# Mutating a nanobody against an LprI domain protein

The surface covered by the binder in this study is made of several helical segments and their neighbouring loops, and it mixes aromatic and aliphatic side chains with lysines and glycines. It belongs to a lysozyme inhibitor LprI N-terminal domain-containing protein from Hyphomicrobiaceae, of which the sequence shown may be a single domain. The binder is a nanobody (VHH) of 117 residues. All structures and binding outcomes here are computer predictions, and none is measured.

Target sequence: MIKMFYARSVIRPTAVAVLLALSTSAMTVSSAQAASHPSFNCRYADHITEYAICSSYWLGKLDRRMAYWFRKSMIRARHFGYARQERHEQRAWLRQRKACGGYKKCIARKYRQRIRILRNRATHV

Starting nanobody: EVQLVESGGGLVQPGGSLRLSCVGSGRTSSIDSMGWYRQAPGQEPEFLARIFGSSKTFYADSVKGRFTISRDLAKSTVYLQMDYLKPEDTAVYYCNAQLNERFADAWGQGTQVTVSS

Here is the predicted structure of the unmutated complex.
């Protein structure tokens, strides 16, 4: 098949040059925090509380966990006839979360307390 | 660990201005937001302003239009420019830094602002 011309190889590339390039790489502290994926659309986060949740991997994780237990509690609430009360309490809780402003510790505490309540309701009567 | 030191407090007449500074030291590259709070004697702490990164700002309604938060990332410093000060602004002012780690934060020890004739 086709033979290609080859250039005269005088080249003696050295692994030393590659090693020197690697050794001069700055060790920048990775700021790559895993993205926040809460249960709501962060494109529309306009309040400081939602913005803080959307900027925090850990708050996004707590929000997804709260949303999971809320869905489970709503299954039981619809079955036993208190779905309207459960939705009302969830809306009231969202206002309590909003009152934390952008303070992550406050927001996290509200999530943990709510998860405990919803989990108990979803698994007990 | 992050340490915060506030400065720029003092006595000022009503209608005057002050600029507070908060200098961070230690692991300051882990700070994702900085904010200001105040507490008057016998009252709960009040949120005033917070800046995320270098430019996204939020303000409490009580200070919007009078207070301006800004940040110099290279100096690890956050500022609070306070204009048109009123006697009701008298309080100890605290700086807060929130870290990008699991709900970690740091607080300064506070700087007194007194607005009085």
């Amino acid at each position: 098949m086709i033979k290609m011309f080859y250039a005269r190889s005088v080249i003696r590339p050295t692994a030393v040059a590659v090693l020197l390039a690697l050794s001069t790489s700055a060790m920048t502290v990775s700021s790559a925090q895993a993205a926040s994926h809460p249960s709501f659309n962060c494109r529309y986060a306009d309040h400081i509380t939602e913005y803080a949740i959307c900027s925090s991997y850990w708050l996004g994780k707590l929000d997804r966990r709260m949303a999971y237990w809320f869905r489970k509690s709503m299954i039981r609430a619809r079955h036993f006839g208190y779905a309207r009360q459960e939705r009302h309490e969830q809306r009231a809780w969202l206002r309590q979360r909003k009152a934390c402003g952008g303070y992550k510790k406050c927001i996290a505490r509200k999530y943990r307390q709510r998860i405990r309540i919803l989990r108990n309701r979803a698994t007990h009567v | 660990e992050v340490q915060l030191v506030e400065s720029g407090g003092g006595l000022v007449q009503p209608g005057g201005s002050l600029r507070l500074s908060c200098v961070g030291s230690g692991r300051t590259s882990s700070i994702d937001s900085m904010g200001w709070y105040r507490q008057a004697p016998g009252q709960e702490p009040e949120f005033l302003a917070r800046i995320f990164g270098s430019s996204k700002t939020f303000y409490a309604d009580s200070v919007k239009g009078r207070f301006t938060i800004s940040r110099d990332l290279a100096k690890s410093t956050v500022y609070l420019q306070m204009d048109y000060l009123k006697p009701e602004d008298t309080a100890v002012y605290y700086c807060n830094a929130q870290l990008n780690e699991r709900f970690a934060d740091a607080w300064g020890q506070g700087t007194q602002v007194t607005v009085s004739s």

Numbering is sequential along each chain and follows no antibody scheme. At the start, the binder's CDR2 lies against target Ile48, Tyr51 and Ala52, while CDR3 reaches target Trp58, Leu59 and Leu62 and the stretch from Gly102 to Ala108. Each variant is made from, and compared with, the best design so far, called the template.

## Lys56→Met

Binder Lys56, in CDR2, rests against target Tyr51. The predicted effect of replacing it with methionine is strongly negative, and the template is unchanged. No reliable complex emerges. Methionine keeps a long, flexible chain, so the missing amino group may matter, although the original contact does not explain so large a loss.

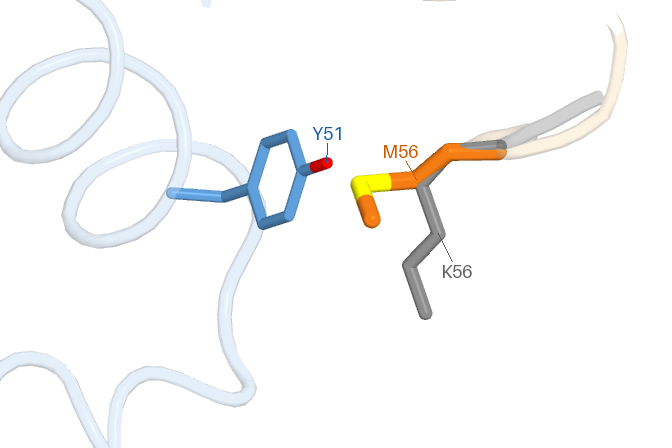
Lys56→Met laid onto the earlier pose beside target Tyr51, with the old side chain gray, the new one orange and target residues blue. The close-ups each come from a single predicted structure, whose polar contacts are dashed; the discussion ignores those that don't recur across predictions.

## Gln98→Asp

In CDR3, binder Gln98 hydrogen-bonds to the backbone of target Gly102 and Lys104 and lies against Tyr103 and Lys104. Aspartate has a negative predicted effect and is not kept. It still touches Lys104, but the hydrogen bonds and the Tyr103 contact disappear. A likely reason is that a carboxylate, unlike an amide, cannot donate hydrogen bonds to backbone carbonyls.

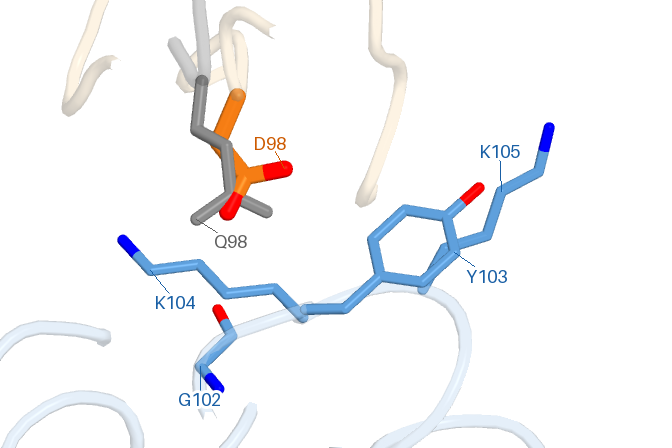
Gln98→Asp with target Gly102, Tyr103, Lys104 and Lys105.

## Phe58→Trp/Asn100→Ser

Binder Phe58, in CDR2, covers target Ile48 and Tyr51, whereas Asn100, in CDR3, only grazes target Gln33 and Lys104. Together the mutations have a strongly negative predicted effect, so the template stands. The binding mode becomes uncertain. The larger ring may fit poorly, or Asn100 may help shape its loop, but the two changes cannot be separated.

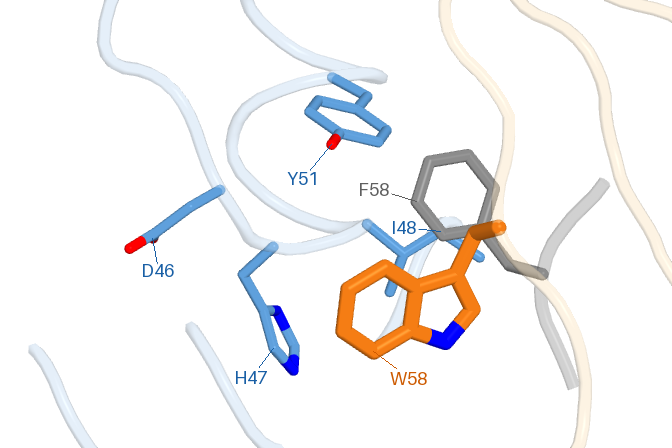
Phe58→Trp with target Asp46, His47, Ile48 and Tyr51.

## Asp32→Tyr/Phe103→Ile

Binder Asp32, in CDR1, forms a salt bridge with target Lys104. Binder Phe103, in CDR3, sits among target Trp58, Leu59, Leu62, Lys104 and Ala108. For this pair the predicted effect is strongly negative, and neither mutation is retained. The nanobody cannot be placed with confidence. A charge and an aromatic ring leave their sites at once, so blame falls on neither alone.

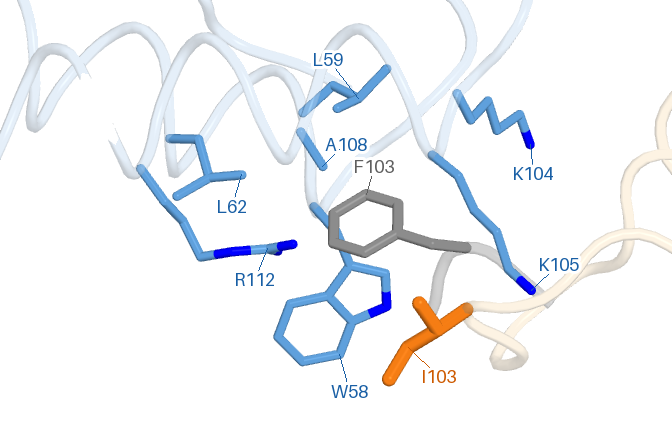
Phe103→Ile laid onto the earlier pose among target Trp58, Leu59, Leu62, Lys104 and Ala108.

## Phe52→Asp

The ring of binder Phe52, in CDR2, meets target Ile48, Tyr51 and Ala52. With aspartate in its place, the predicted effect is strongly negative and the variant is dropped. No dependable arrangement of the two proteins is found. Trading a broad nonpolar face for a small charged group probably leaves this hydrophobic patch without a suitable partner.

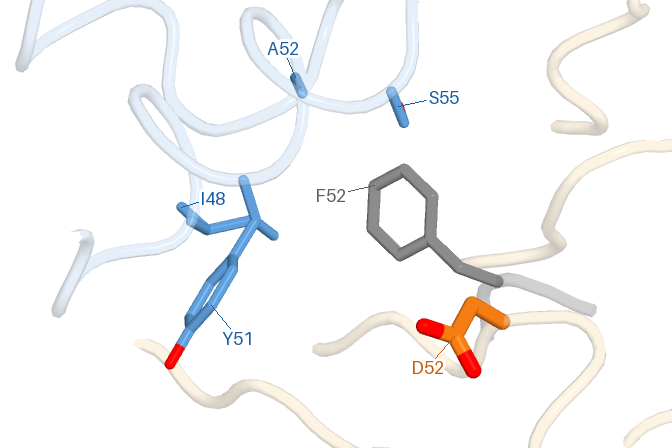
Phe52→Asp with target Ile48, Tyr51, Ala52 and Ser55.

## Phe103→Leu

This variant changes only binder Phe103, the ring in the hollow lined by target Trp58, Leu59 and Leu62. Its predicted effect is strongly negative, leaving the template in place. The modelled complex is too uncertain for contacts to be read. Leucine is hydrophobic but smaller and not flat, which suggests that nonpolar character alone is insufficient here.

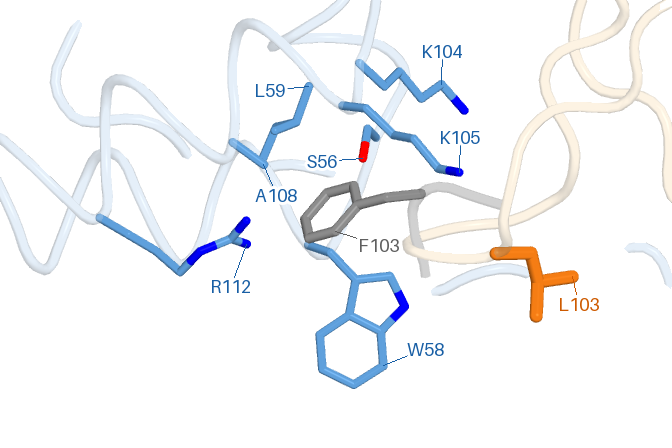
Phe103→Leu laid onto the earlier pose near target Trp58, Leu59, Lys104 and Ala108.

## Phe58→Asn/Leu99→Asn

Asparagine replaces both binder Phe58, which contacts target Ile48 and Tyr51, and binder Leu99, a CDR3 residue that just brushes target Lys104. The pair is discarded, as its predicted effect is strongly negative. It yields no trustworthy structure of the complex. Losing the aromatic cover over Ile48 and Tyr51 is a plausible cause, though Leu99 could equally be supporting CDR3.

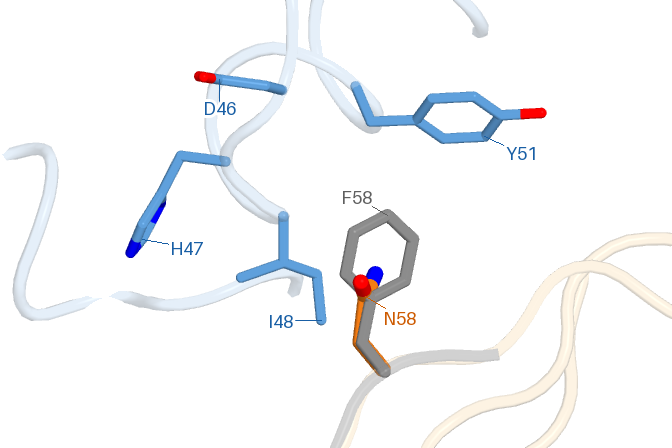
Phe58→Asn with target Asp46, His47, Ile48 and Tyr51.

## Phe103→Tyr

Tyrosine adds a hydroxyl to the ring of binder Phe103, which faces target Trp58, Leu59, Leu62, Lys104 and Ala108. The predicted effect is strongly negative, and phenylalanine stays. The nanobody's placement is unresolved. One interpretation is that the hydroxyl, at the very tip of the ring, points into nonpolar surroundings where it finds no hydrogen-bond partner.

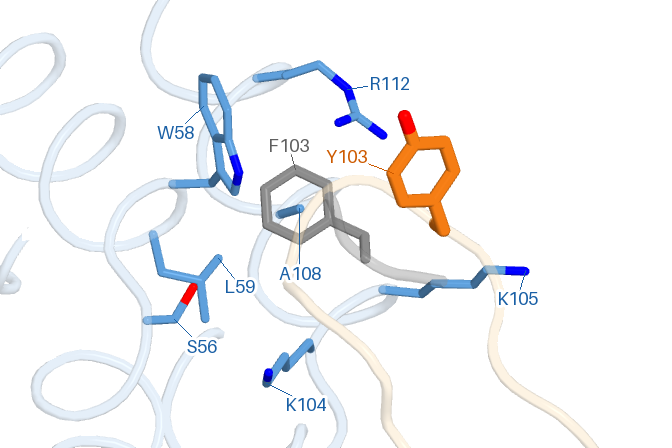
Phe103→Tyr laid onto the earlier pose near target Trp58, Leu59, Lys104 and Ala108.

## Phe103→Ser

Here a small polar residue takes the place of binder Phe103 beside target Trp58 and the two leucines. A strongly negative predicted effect follows, and the template is retained. No convincing binding mode is obtained. Serine presumably leaves most of the hollow empty and offers its walls little nonpolar surface.

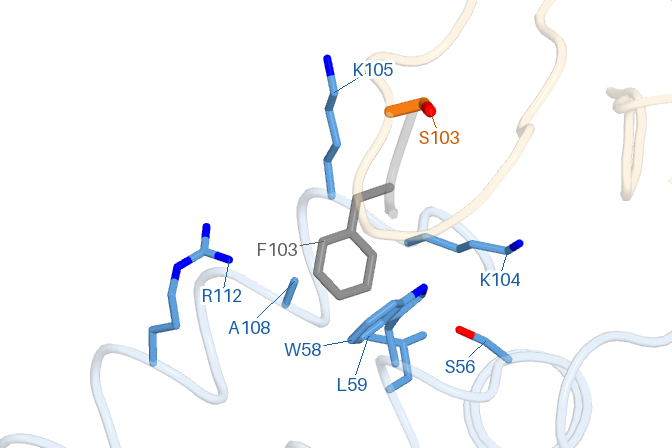
Phe103→Ser laid onto the earlier pose near target Trp58, Leu59, Lys104 and Ala108.

## Asp32→Thr/Arg102→Phe

Binder Asp32 pairs with target Lys104, and binder Arg102, in CDR3, leans on target Trp58. Mutating both gives a strongly negative predicted effect, so neither change is carried forward. The complex is not modelled reliably. Threonine cannot form the salt bridge, and phenylalanine lacks the positive charge that can favor contact with a tryptophan ring, but their separate costs are unknown.

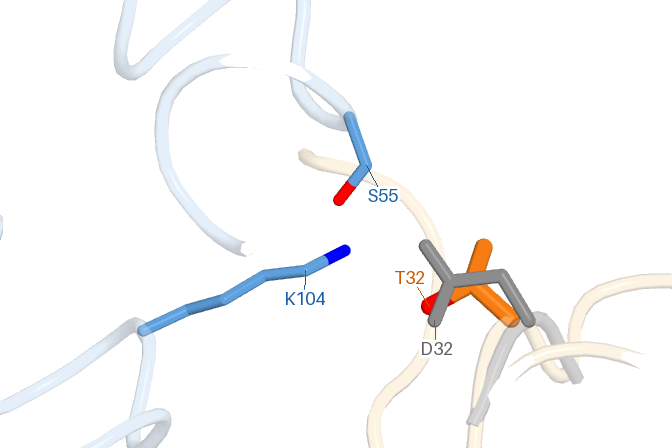
Asp32→Thr laid onto the earlier pose with target Ser55 and Lys104.

## Gln98→Ile

Isoleucine replaces binder Gln98, whose amide bonds to the backbone of target Gly102 and Lys104. The predicted effect is negative, and glutamine remains. The nanobody adopts a different pose, in which Ile98 touches target Phe80. Without a polar side chain, this position probably can no longer hold CDR3 against the original loop.

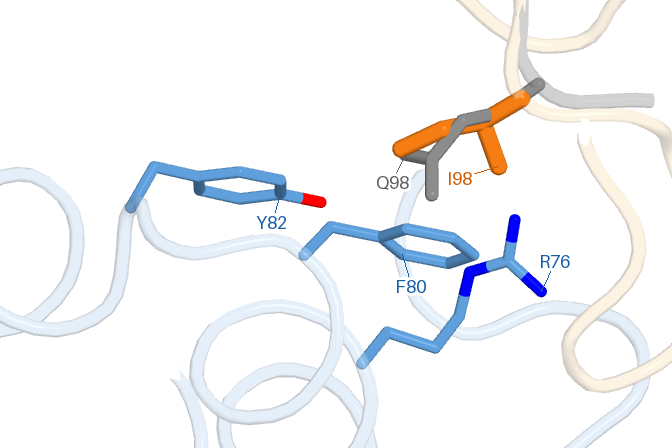
Gln98→Ile, with the old binder laid onto the new pose, near target Arg76, Phe80 and Tyr82.

## Phe103→Met

Methionine puts a flexible nonpolar chain where binder Phe103 meets target Trp58, Leu59, Leu62, Lys104 and Ala108. This variant is set aside with a strongly negative predicted effect. Its docking is uncertain. As with leucine, the result suggests that an aliphatic chain cannot stand in for a rigid, broad ring.

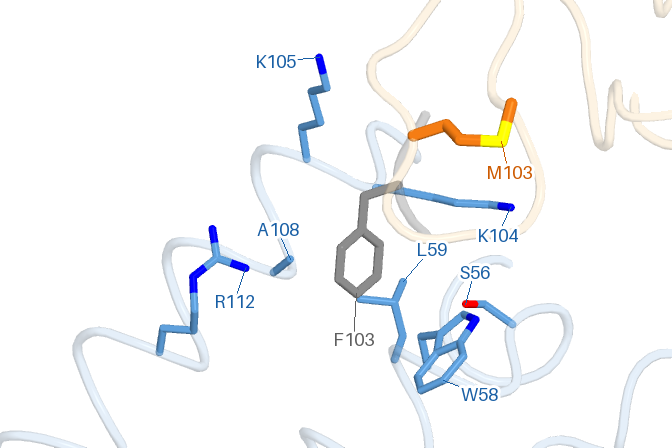
Phe103→Met laid onto the earlier pose near target Trp58, Leu59, Lys104 and Ala108.

## Asp32→Trp

Binder Asp32, the salt-bridge partner of target Lys104, becomes tryptophan. The predicted effect is positive, and this variant becomes the template. The pose shifts, and Trp32 lies against target Ala52, Ser55, Ser56 and Lys104 while hydrogen-bonding to the backbone of Ser55. Binder Arg102 also gains a backbone hydrogen bond to target Lys104. The wider contact appears to outweigh the lost salt bridge, which is therefore not indispensable.

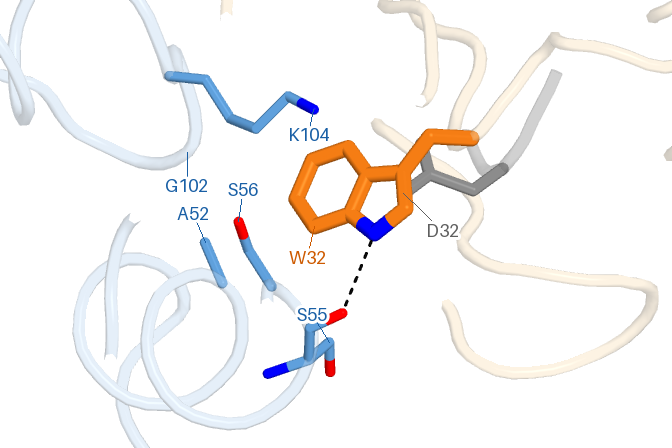
Asp32→Trp with target Ala52, Ser55, Ser56, Gly102 and Lys104.

## Trp32→Asp/Phe103→Trp

In the template, binder Trp32 contacts target Ala52, Ser55, Ser56 and Lys104, and binder Phe103 touches target Trp58, Leu59, Leu62, Lys104, Lys105 and Ala108. Restoring aspartate while enlarging the ring at 103 has a positive predicted effect, making this the new template.

The pose shifts again. Asp32 recovers its salt bridge, and Trp103 lies against Trp58, Leu59, Leu62, Lys105 and Ala108. Because this variant differs from the starting nanobody only by Phe103→Trp, that mutation accounts for its advantage over the start. The indole probably fills the hollow more fully, without the projecting hydroxyl of tyrosine. A design with tryptophan at both positions is untested.

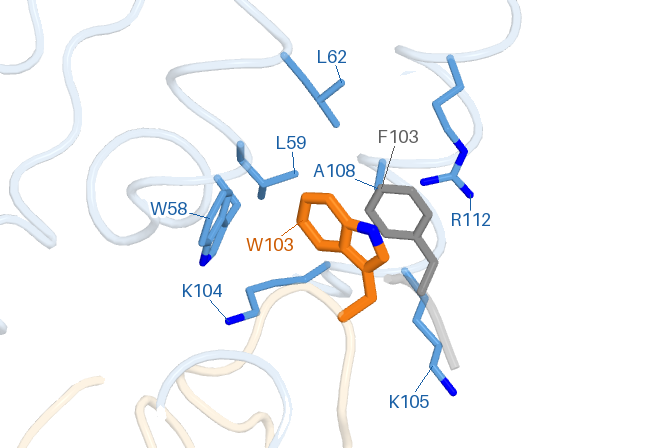
Phe103→Trp among target Trp58, Leu59, Leu62, Lys105 and Ala108.

## Asp105→Asn

Binder Asp105, in CDR3, hydrogen-bonds to target Tyr103, forms a salt bridge with target Lys105 and lies close against both. For asparagine the predicted effect is negative, so aspartate is kept. In a shifted pose, Asn105 makes only glancing contact with either residue. As the two side chains are nearly the same size, the loss likely reflects the missing charge, which attracts lysine and strengthens hydrogen bonding.

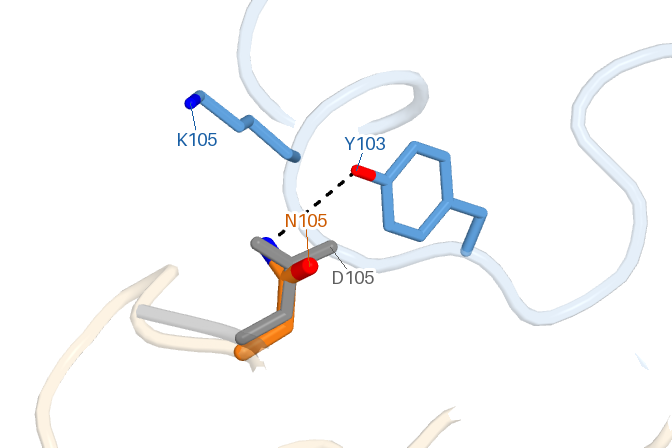
Asp105→Asn with target Tyr103 and Lys105.

## Gln98→Asn

Asparagine shortens binder Gln98, which bonds to the backbone of target Gly102 and Lys104 and touches Tyr103 and Lys104. The predicted effect is positive, and the mutation joins the template.

Asn98 preserves all these interactions as the pose shifts. Binder framework residue Tyr37 gains hydrogen bonds to the backbone of target Cys100 and Gly101, and binder Phe47 now meets Gly101. In exchange, binder Phe52 leaves target Ile48, and binder Trp103 and Asp105 lose their close packing with target Lys105. The shorter amide may draw the framework toward the target loop. Aspartate has the same length yet fares worse than glutamine, which points to the neutral amide as the important feature.

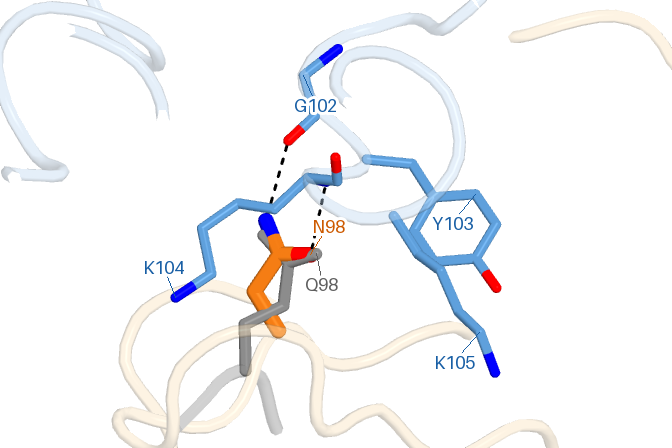
Gln98→Asn with target Gly102, Tyr103, Lys104 and Lys105.

## The resulting design

The best design overall carries Gln98→Asn/Phe103→Trp, with position 32 back at its original aspartate. Its interface is modelled with confidence, and its predicted binding is far better than that of the starting nanobody.

Final nanobody: EVQLVESGGGLVQPGGSLRLSCVGSGRTSSIDSMGWYRQAPGQEPEFLARIFGSSKTFYADSVKGRFTISRDLAKSTVYLQMDYLKPEDTAVYYCNANLNERWADAWGQGTQVTVSS

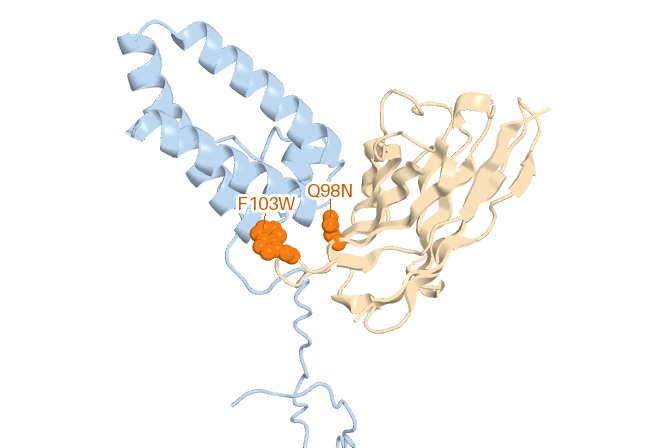
The whole final complex, with the target pale blue, the binder pale orange and the side chains that differ from the start as orange spheres.

## What this target favors

In the hollow formed by target Trp58, Leu59, Leu62 and Ala108, the predictions favor a large aromatic side chain at binder position 103, tryptophan above phenylalanine. Leucine, methionine, serine and tyrosine are all strongly disfavored.

Along target Cys100 to Lys104, they favor hydrogen bonds to the backbone. Binder position 98 does best with a neutral amide, preferably asparagine, and worse with aspartate or isoleucine, while binder Tyr37 and Arg50 supply further bonds. Position 105 prefers aspartate to asparagine, and in the final model it joins binder Trp107 in bonding to target Tyr103. Position 32 can use either aspartate, paired with target Lys104, or tryptophan, which improves on it when position 103 is phenylalanine.

Over target Ile48, Tyr51 and Ala52, the predictions support keeping binder Phe52 and Lys56, avoiding aspartate at the former and methionine at the latter. Keeping binder Phe58 and Arg102 is also prudent, although the evidence for them comes only from paired mutations.